Scientist: Which surface of the target, the chloroplast ATP synthase epsilon chain, does this antibody cover?

Colleague: Mostly a set of strands and a short loop, with hydrophobic and charged side chains intermixed. Every structure and every change in binding we discuss is a model's prediction, with nothing measured.

Scientist: The target sequence is MTLNLYVLTPKRILWDSEVKEIILSTASGKIGVLPNHAPIFTGLDIGVLKIRLNDQWFTMTLMGGAARIVNNEITVVAHDGEKGSDIDPQEAQQTLEIAQDS

The starting antibody is VH: QVQLQQSGAELARPGASVKLSCKASGYNFANELISWVKQRTGQGLEWIGENFPGFDLIYHNEKFRGKATLTADKSSSTAYVQLSSLTSEDSAVYFCARLDLRTYTNYWGQGTLVTVSA VL: DVLMTQTPLSLPVSLGDQASISCRSSQSLLNFSGKSYLEWYLQKPGQSPKLLIYKASNRASGVPDRFSGSGSGTDFTLKISRVEAEDLGVYYCFQGYDAPRTFGGGTKLEIK

Structure prediction before any mutation:
Amino acid sequence: MTLNLYVLTPKRILWDSEVKEIILSTASGKIGVLPNHAPIFTGLDIGVLKIRLNDQWFTMTLMGGAARIVNNEITVVAHDGEKGSDIDPQEAQQTLEIAQDS
Amino acid sequence: QVQLQQSGAELARPGASVKLSCKASGYNFANELISWVKQRTGQGLEWIGENFPGFDLIYHNEKFRGKATLTADKSSSTAYVQLSSLTSEDSAVYFCARLDLRTYTNYWGQGTLVTVSA
Amino acid sequence: DVLMTQTPLSLPVSLGDQASISCRSSQSLLNFSGKSYLEWYLQKPGQSPKLLIYKASNRASGVPDRFSGSGSGTDFTLKISRVEAEDLGVYYCFQGYDAPRTFGGGTKLEIK
Repeated sequence: MTLNLYVLTPKRILWDSEVKEIILSTASGKIGVLPNHAPIFTGLDIGVLKIRLNDQWFTMTLMGGAARIVNNEITVVAHDGEKGSDIDPQEAQQTLEIAQDS
Repeated sequence: QVQLQQSGAELARPGASVKLSCKASGYNFANELISWVKQRTGQGLEWIGENFPGFDLIYHNEKFRGKATLTADKSSSTAYVQLSSLTSEDSAVYFCARLDLRTYTNYWGQGTLVTVSA
Repeated sequence: DVLMTQTPLSLPVSLGDQASISCRSSQSLLNFSGKSYLEWYLQKPGQSPKLLIYKASNRASGVPDRFSGSGSGTDFTLKISRVEAEDLGVYYCFQGYDAPRTFGGGTKLEIK
């Protein structure tokens, strides 16, 4: 049983594959998504998207956006993103807080 | 059956505006990108931009910013492109297309001819 | 913008010939998940383009197996093993990876 994950930004398509599980960072906290998850449409905080392929986890840092999960299809639209451990999630959060200027 | 039905041909004068429509049926309009493509007579294809109705997002080709305005109405499953300040360079066939990057069941409308003449 | 360069611009053939069309992108079309977002379309006169190949090498539904796509990254090829009359028209490559999405200039497949 798999999910279909599609991640895009205004500039490009970051990810397109079947995956076993994801973990999203939302305003209300982290949520884990497995196959047959109830439908969700949610905003995303700056944070890490974790992606499980078989027995391995991959990470991508997203700079906010939104996600829709329905019928094992996950569509993530993000303002920007970087793959892997090149970006510390805490640094990304700090950068957004500075940019938001409040 | 997925169908993209486009509005009829437009004849306009320079400086006018026209609004073209593309009515989608046979799928959930909110779930897929819908794109607009321009083709001048005897010439190649140019991507104008795309709308992701379920996210209320629009991605524009900067070449067309200010010329083409994309909108969508989820309740009628209809995408629109408005072409403003028309010139002869805008005379073309305009296609809407579902350029589905996931299922690759791409569908194109029949095209709308826009003719701009004095 | 990603520039898509097609060669040749015109490809005269006899029916039954093999045909080969090249498309080169100015930058890689691979995303984080290793997919090359290169498509091939055929447009016949007075018609909308029709998808032939997606993700560089996959035939779209209903496309005959005489069409094959190959390549990755920046260099891509469409081959037609035995050209039939219904294959005549203009072929376009298209990159769906990077905004703005861009088409190649087209290759007209026509009878000698």

Numbering is sequential along each chain. Antibody residues carry the label heavy or light, and unlabelled ones are the target's. Each candidate is compared with the template, the best design so far. What happens with heavy G54R, light Y37W and light Y97R?

Colleague: Predicted affinity decreases, and the candidate has no reliable pose. In the template, heavy G54 only grazes the target, light Y37 lies against I13 and hydrogen-bonds to D16, and light Y97 rests on R12. Arginine beside R12 might be repelled, but the three effects can't be separated.

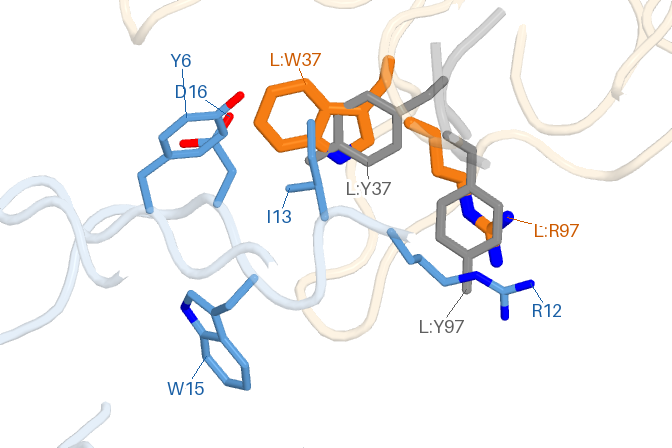
Light Y37W and Y97R near R12, I13 and D16, with old side chains gray, new ones orange and target residues blue. These views use one predicted model apiece and draw its polar contacts as dashes; the text follows the consensus of the predictions, so the two can differ.

Scientist: And heavy L57Y with heavy Y59I, in CDR-H2?

Colleague: That is a predicted gain, and the pair enters the template. Leucine at heavy 57 touches only V77, while tyrosine also reaches P10 and hydrogen-bonds to the T9 backbone. Heavy 59 stays on P10. The ring's longer reach is a plausible explanation.

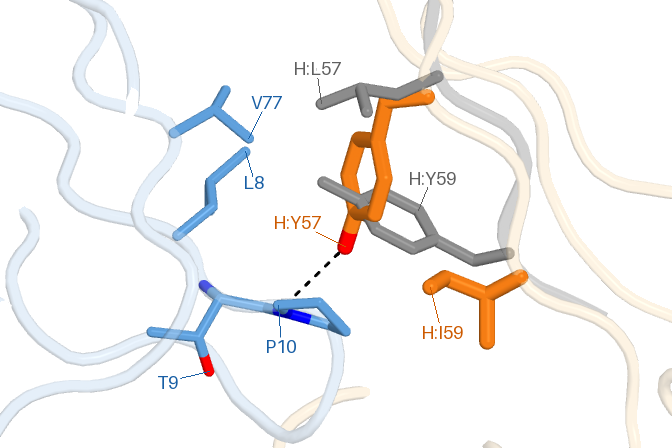
Heavy L57Y and Y59I with L8, T9, P10 and V77.

Scientist: What about heavy F52A, light K35N and light K55Q?

Colleague: This is expected to be a weaker binder. Heavy F52, in CDR-H2, covers L8 and T75, which alanine cannot reach. Light N35 keeps the bond to the D16 backbone, but light Q55 trades a salt bridge with D16 for a neutral hydrogen bond. Lost packing or lost charge could be responsible.

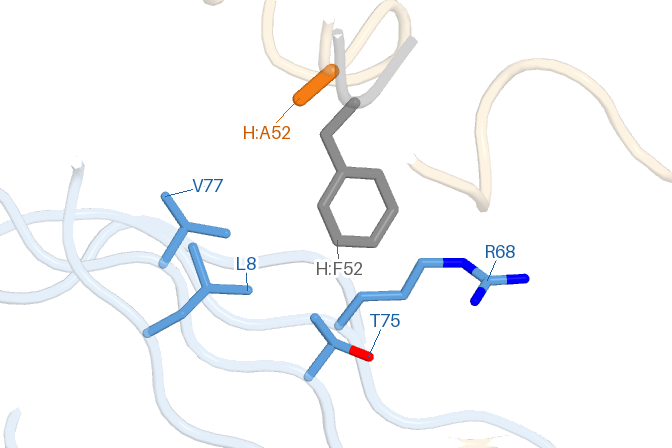
Heavy F52A with L8, R68, T75 and V77.

Scientist: How do heavy N31R, heavy R102H and light A99G fare?

Colleague: They bring a large predicted loss, with no dependable pose. In the template, heavy N31 hydrogen-bonds to R68, heavy R102 in CDR-H3 pairs with E73, and light A99 bonds to the K11 backbone. Placing arginine beside R68, removing the partner of E73 or loosening CDR-L3 with glycine could each hurt.

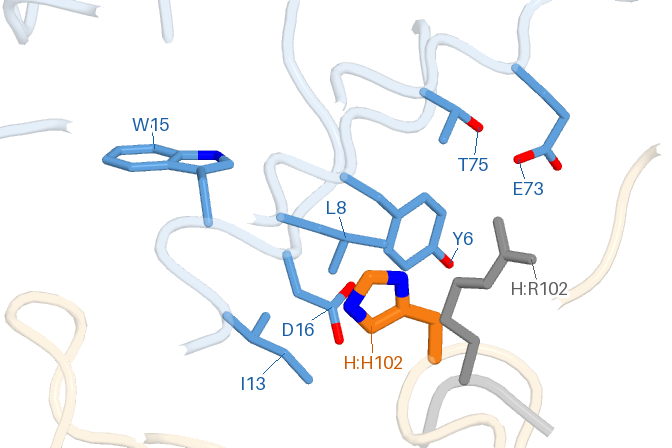
Heavy R102H near Y6, E73 and T75, laid onto the template's pose.

Scientist: Suppose we take heavy A30T, heavy I59Y and light A60D.

Colleague: They are predicted to be tolerated, about level with the template, which stays. Heavy T30 in CDR-H1 gains a backbone hydrogen bond to R68, while heavy Y59 only brushes P10 and heavy Y57 leaves V77. Light 60 has no steady contact either way. Small effects may cancel.

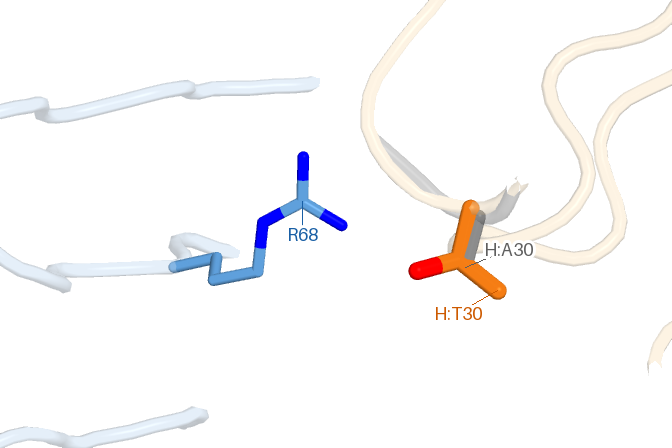
Heavy A30T beside R68.

Scientist: What comes of heavy F55G with light S33A?

Colleague: Predicted affinity decreases sharply, and the pose is uncertain. Heavy F55 in CDR-H2 spans F41, A66, R68, T75 and V77, a largely nonpolar patch that glycine would leave bare. Alanine also removes the hydroxyl with which light S33 bonds to the D16 backbone, so both may contribute.

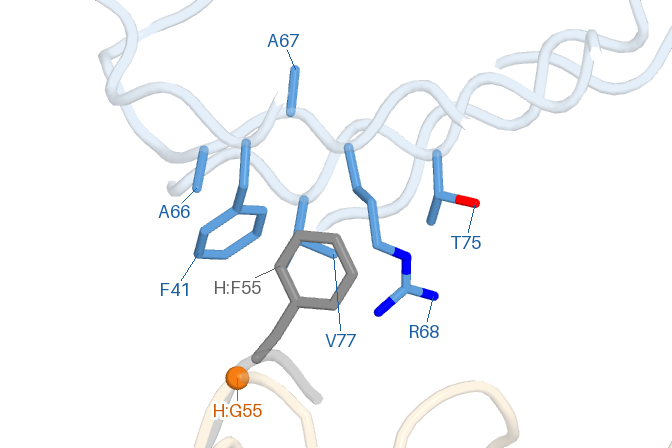
Heavy F55G near F41, A66, R68 and V77, laid onto the template's pose.

Scientist: And heavy Y57F with light Y37F?

Colleague: The pair is computed to be favorable and joins the template. Heavy F57 gives up the hydrogen bond to T9 but packs across L8, T9, P10 and V77. Light F37, in CDR-L1, loses its bond to D16 yet still lies against I13 and D16. Packing seems to matter more here than these hydroxyls do.

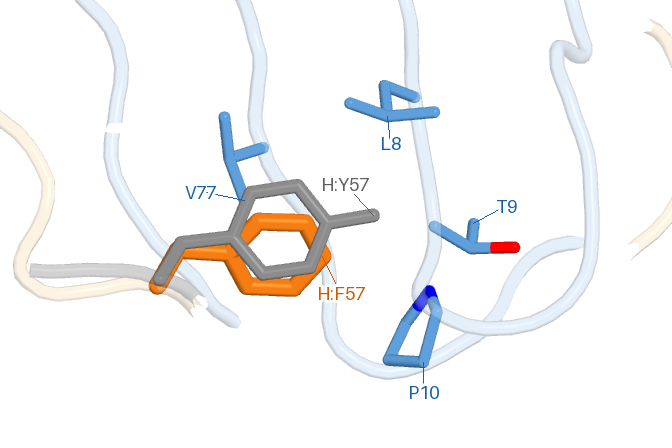
Heavy Y57F with L8, T9, P10 and V77.

Scientist: What do light F32V and light K55Y do?

Colleague: They are predicted to be very damaging. Light F32, in CDR-L1, contacts L14, W15, F58, M60, E82 and K83 and bonds to the L14 backbone, whereas valine, probably too short, retains only W15. Light Y55 in CDR-L2 also reduces the D16 salt bridge to a hydrogen bond.

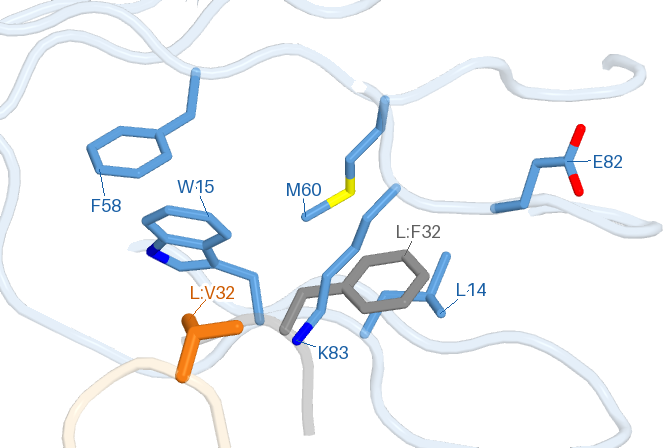
Light F32V with L14, W15, F58, M60 and K83.

Scientist: How about light K35S and light Y97F?

Colleague: Predicted affinity hardly moves, so the template stands. Light S35 bonds to the D16 backbone as lysine does. Light F97, in CDR-L3, keeps both the packing on R12 and the main-chain bond to I13. Neither the lysine's charge nor the tyrosine's hydroxyl appears essential.

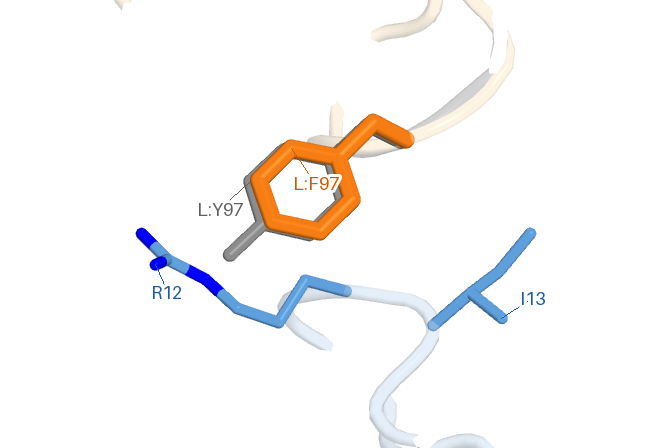
Light Y97F with R12 and I13.

Scientist: And heavy R102S together with light F32I?

Colleague: A much weaker binder is expected, with no trustworthy pose. Heavy R102 lies on Y6, pairs with E73 and hydrogen-bonds to T75, a combination serine is too short and neutral to reproduce. Isoleucine, branched near its backbone, may also fit poorly where light F32 meets L14 and W15.

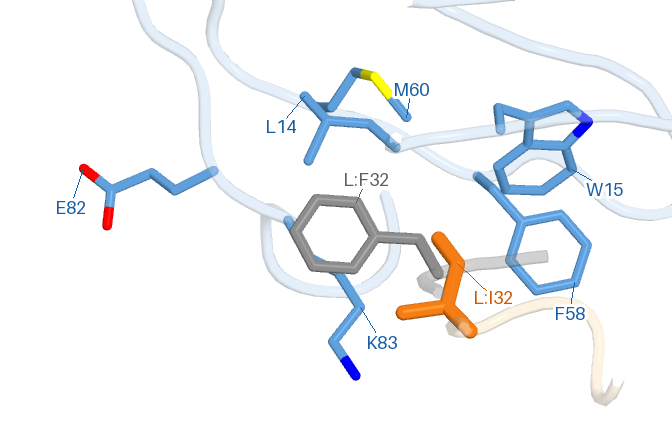
Light F32I with L14, W15, F58, M60 and K83.

Scientist: Where do heavy F52E and light Y97I leave us?

Colleague: With a predicted loss. Heavy E52 forms a salt bridge with R68 but abandons the ring's packing on T75 and V77. Light I97 keeps its predecessor's contacts and adds packing on I13, though light S33 loses its bond to D16. The new charge pair apparently cannot offset what goes.

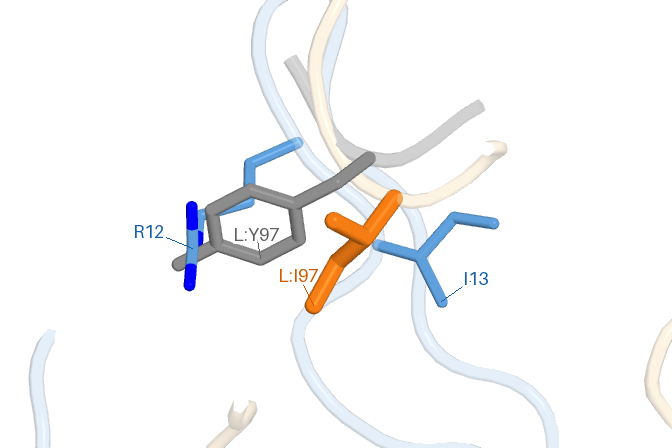
Light Y97I with R12 and I13.

Scientist: What about light S33R with light D98S?

Colleague: That is computed to be strongly unfavorable, and the pose is unresolved. Light S33 nestles against W15 and the D16 backbone, where arginine may be too bulky. Light D98 in CDR-L3 forms a salt bridge with R12, which serine cannot do.

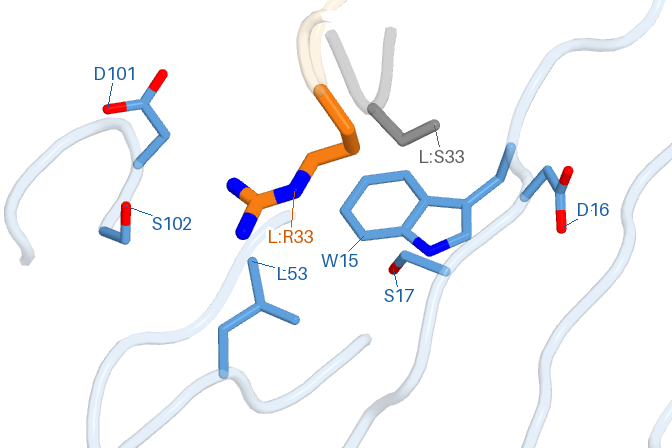
Light S33R near W15, D16 and S17.

Scientist: Then heavy F55E, heavy L101I and light D98N?

Colleague: Predicted affinity decreases steeply, again without a reliable pose. Glutamate would bring a charge to the nonpolar patch under heavy F55, isoleucine reshapes a CDR-H3 side chain resting on Y6 and I13, and asparagine removes the charge facing R12. Their shares are unknown.

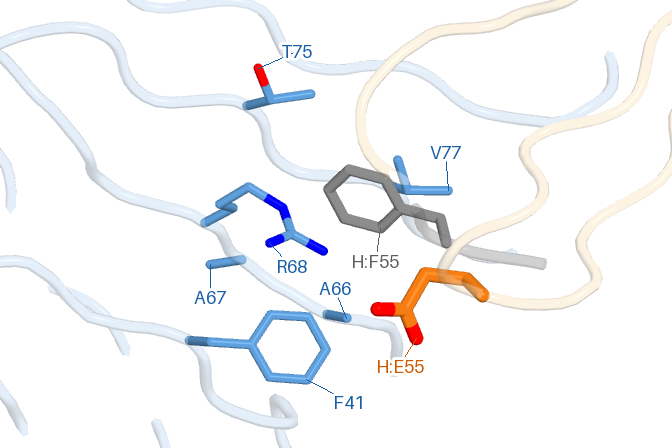
Heavy F55E with F41, A66, A67, R68 and V77.

Scientist: What if both heavy F55M and light F32M go in?

Colleague: The result is a large predicted loss. Heavy M55 keeps the ring's partners except T75. Light M32 holds W15, E82 and K83 but loses F58, M60 and L14, including the backbone bond. Both remain hydrophobic, so shape or flexibility is the likelier problem.

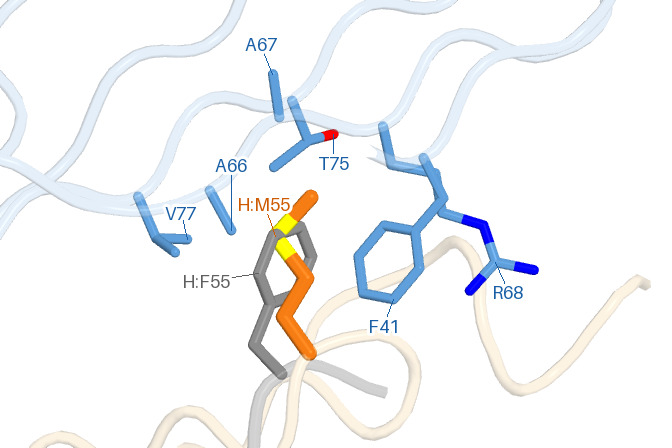
Heavy F55M with F41, A66, R68, T75 and V77.

Scientist: And heavy F57Y, heavy D100L and light F32L?

Colleague: Predicted affinity increases, making this the template. Heavy D100 in CDR-H3 has no steady contact, whereas leucine packs against I13, a suitable nonpolar partner. Heavy Y57 retains L8, P10 and V77. Light L32 touches fewer residues than phenylalanine but, unlike valine or methionine, preserves the backbone bond to L14. No substitution can be credited alone.

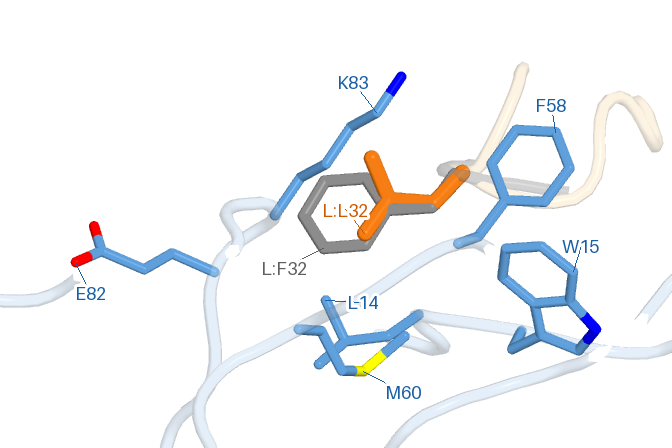
Light F32L with L14, W15, F58, M60 and K83.

Scientist: How does heavy F52L with light R101Y compare?

Colleague: It is expected to be a far weaker binder. Leucine only skims T75 and V77, where heavy F52 packs against both and L8. Light 101 in CDR-L3 makes only glancing contact as arginine or tyrosine, so the contacts say little about its part.

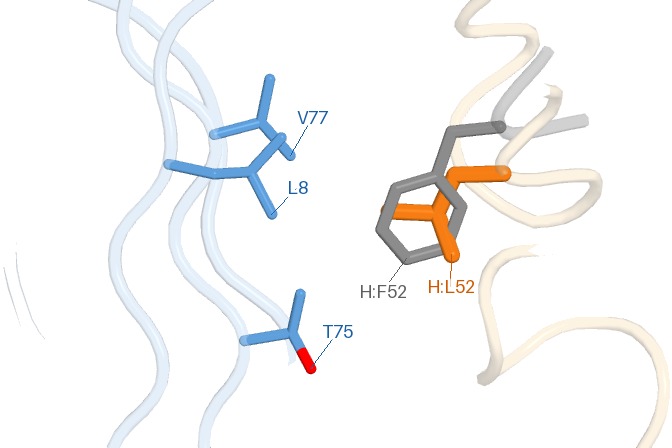
Heavy F52L with L8, T75 and V77.

Scientist: And heavy N31S with light R101M?

Colleague: These are predicted to be highly damaging, leaving no credible pose. Serine may be too short to match the hydrogen bond and packing of heavy N31 against R68. Both candidates replacing light R101 fare badly, so it might support the loops, but neither isolates it.

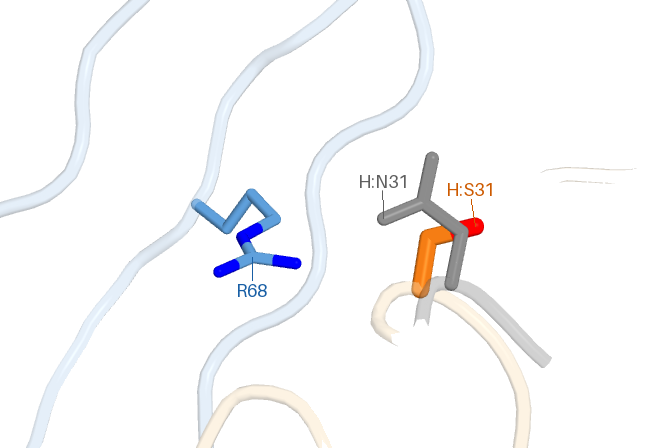
Heavy N31S beside R68.

Scientist: What about heavy L33I and light N31R?

Colleague: They are computed to be unfavorable. In CDR-H1, heavy L33 packs on L8, which isoleucine only grazes. In CDR-L1, light R31 loses asparagine's contact with L14. Light L32 also loses its backbone bond and heavy L100 leaves I13, suggesting a shifted fit along that strand.

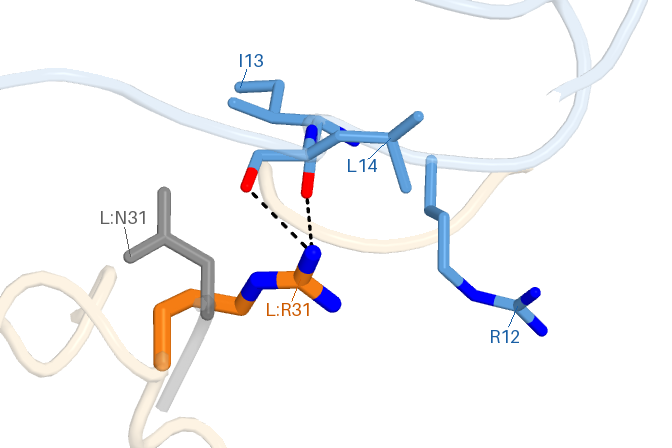
Light N31R near R12, I13 and L14, with the old binder laid onto the new pose.

Scientist: So which design is best overall?

Colleague: The one carrying heavy L57Y, Y59I and D100L with light F32L and Y37F. Its interface is confidently modelled, and it is expected to bind much more strongly than the start.

Its sequence is VH: QVQLQQSGAELARPGASVKLSCKASGYNFANELISWVKQRTGQGLEWIGENFPGFDYIIHNEKFRGKATLTADKSSSTAYVQLSSLTSEDSAVYFCARLLLRTYTNYWGQGTLVTVSA VL: DVLMTQTPLSLPVSLGDQASISCRSSQSLLNLSGKSFLEWYLQKPGQSPKLLIYKASNRASGVPDRFSGSGSGTDFTLKISRVEAEDLGVYYCFQGYDAPRTFGGGTKLEIK

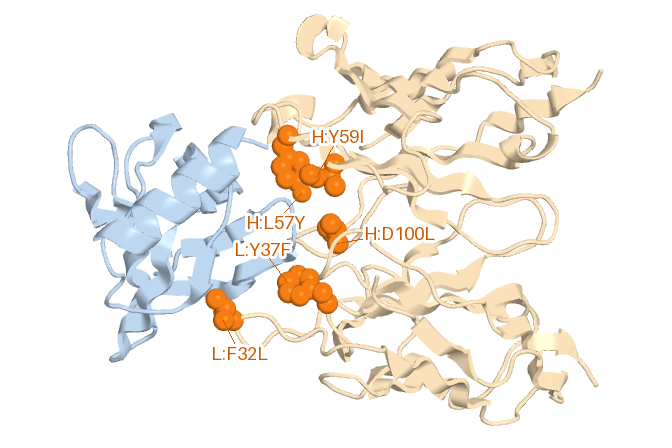
The final complex, with the target pale blue, the binder pale orange and side chains that differ from the start as orange spheres.

Scientist: What does this target want from a binder?

Colleague: The predictions favor nonpolar cover, though substitutions come in groups, so individual roles are inferred. That means phenylalanine at heavy 52 and 55 over L8, F41, T75 and V77, an aromatic ring at heavy 57 by P10, and leucine at heavy 100 and phenylalanine at light 37 against I13. Light 32 suits leucine or phenylalanine beside L14 and W15.

They also favor backbone bonds from light 32, 97 and 99 to L14, I13 and K11, and from a small light S33 to D16. Around these, light D98 pairs with R12, light K55 with D16, heavy N31 meets R68, and heavy R102 reaches Y6 and T75.

The predictions argue against shrinking or charging the rings at heavy 52 and 55, removing those charged partners, replacing light R101, or assuming that any hydrophobic side chain can stand in for another.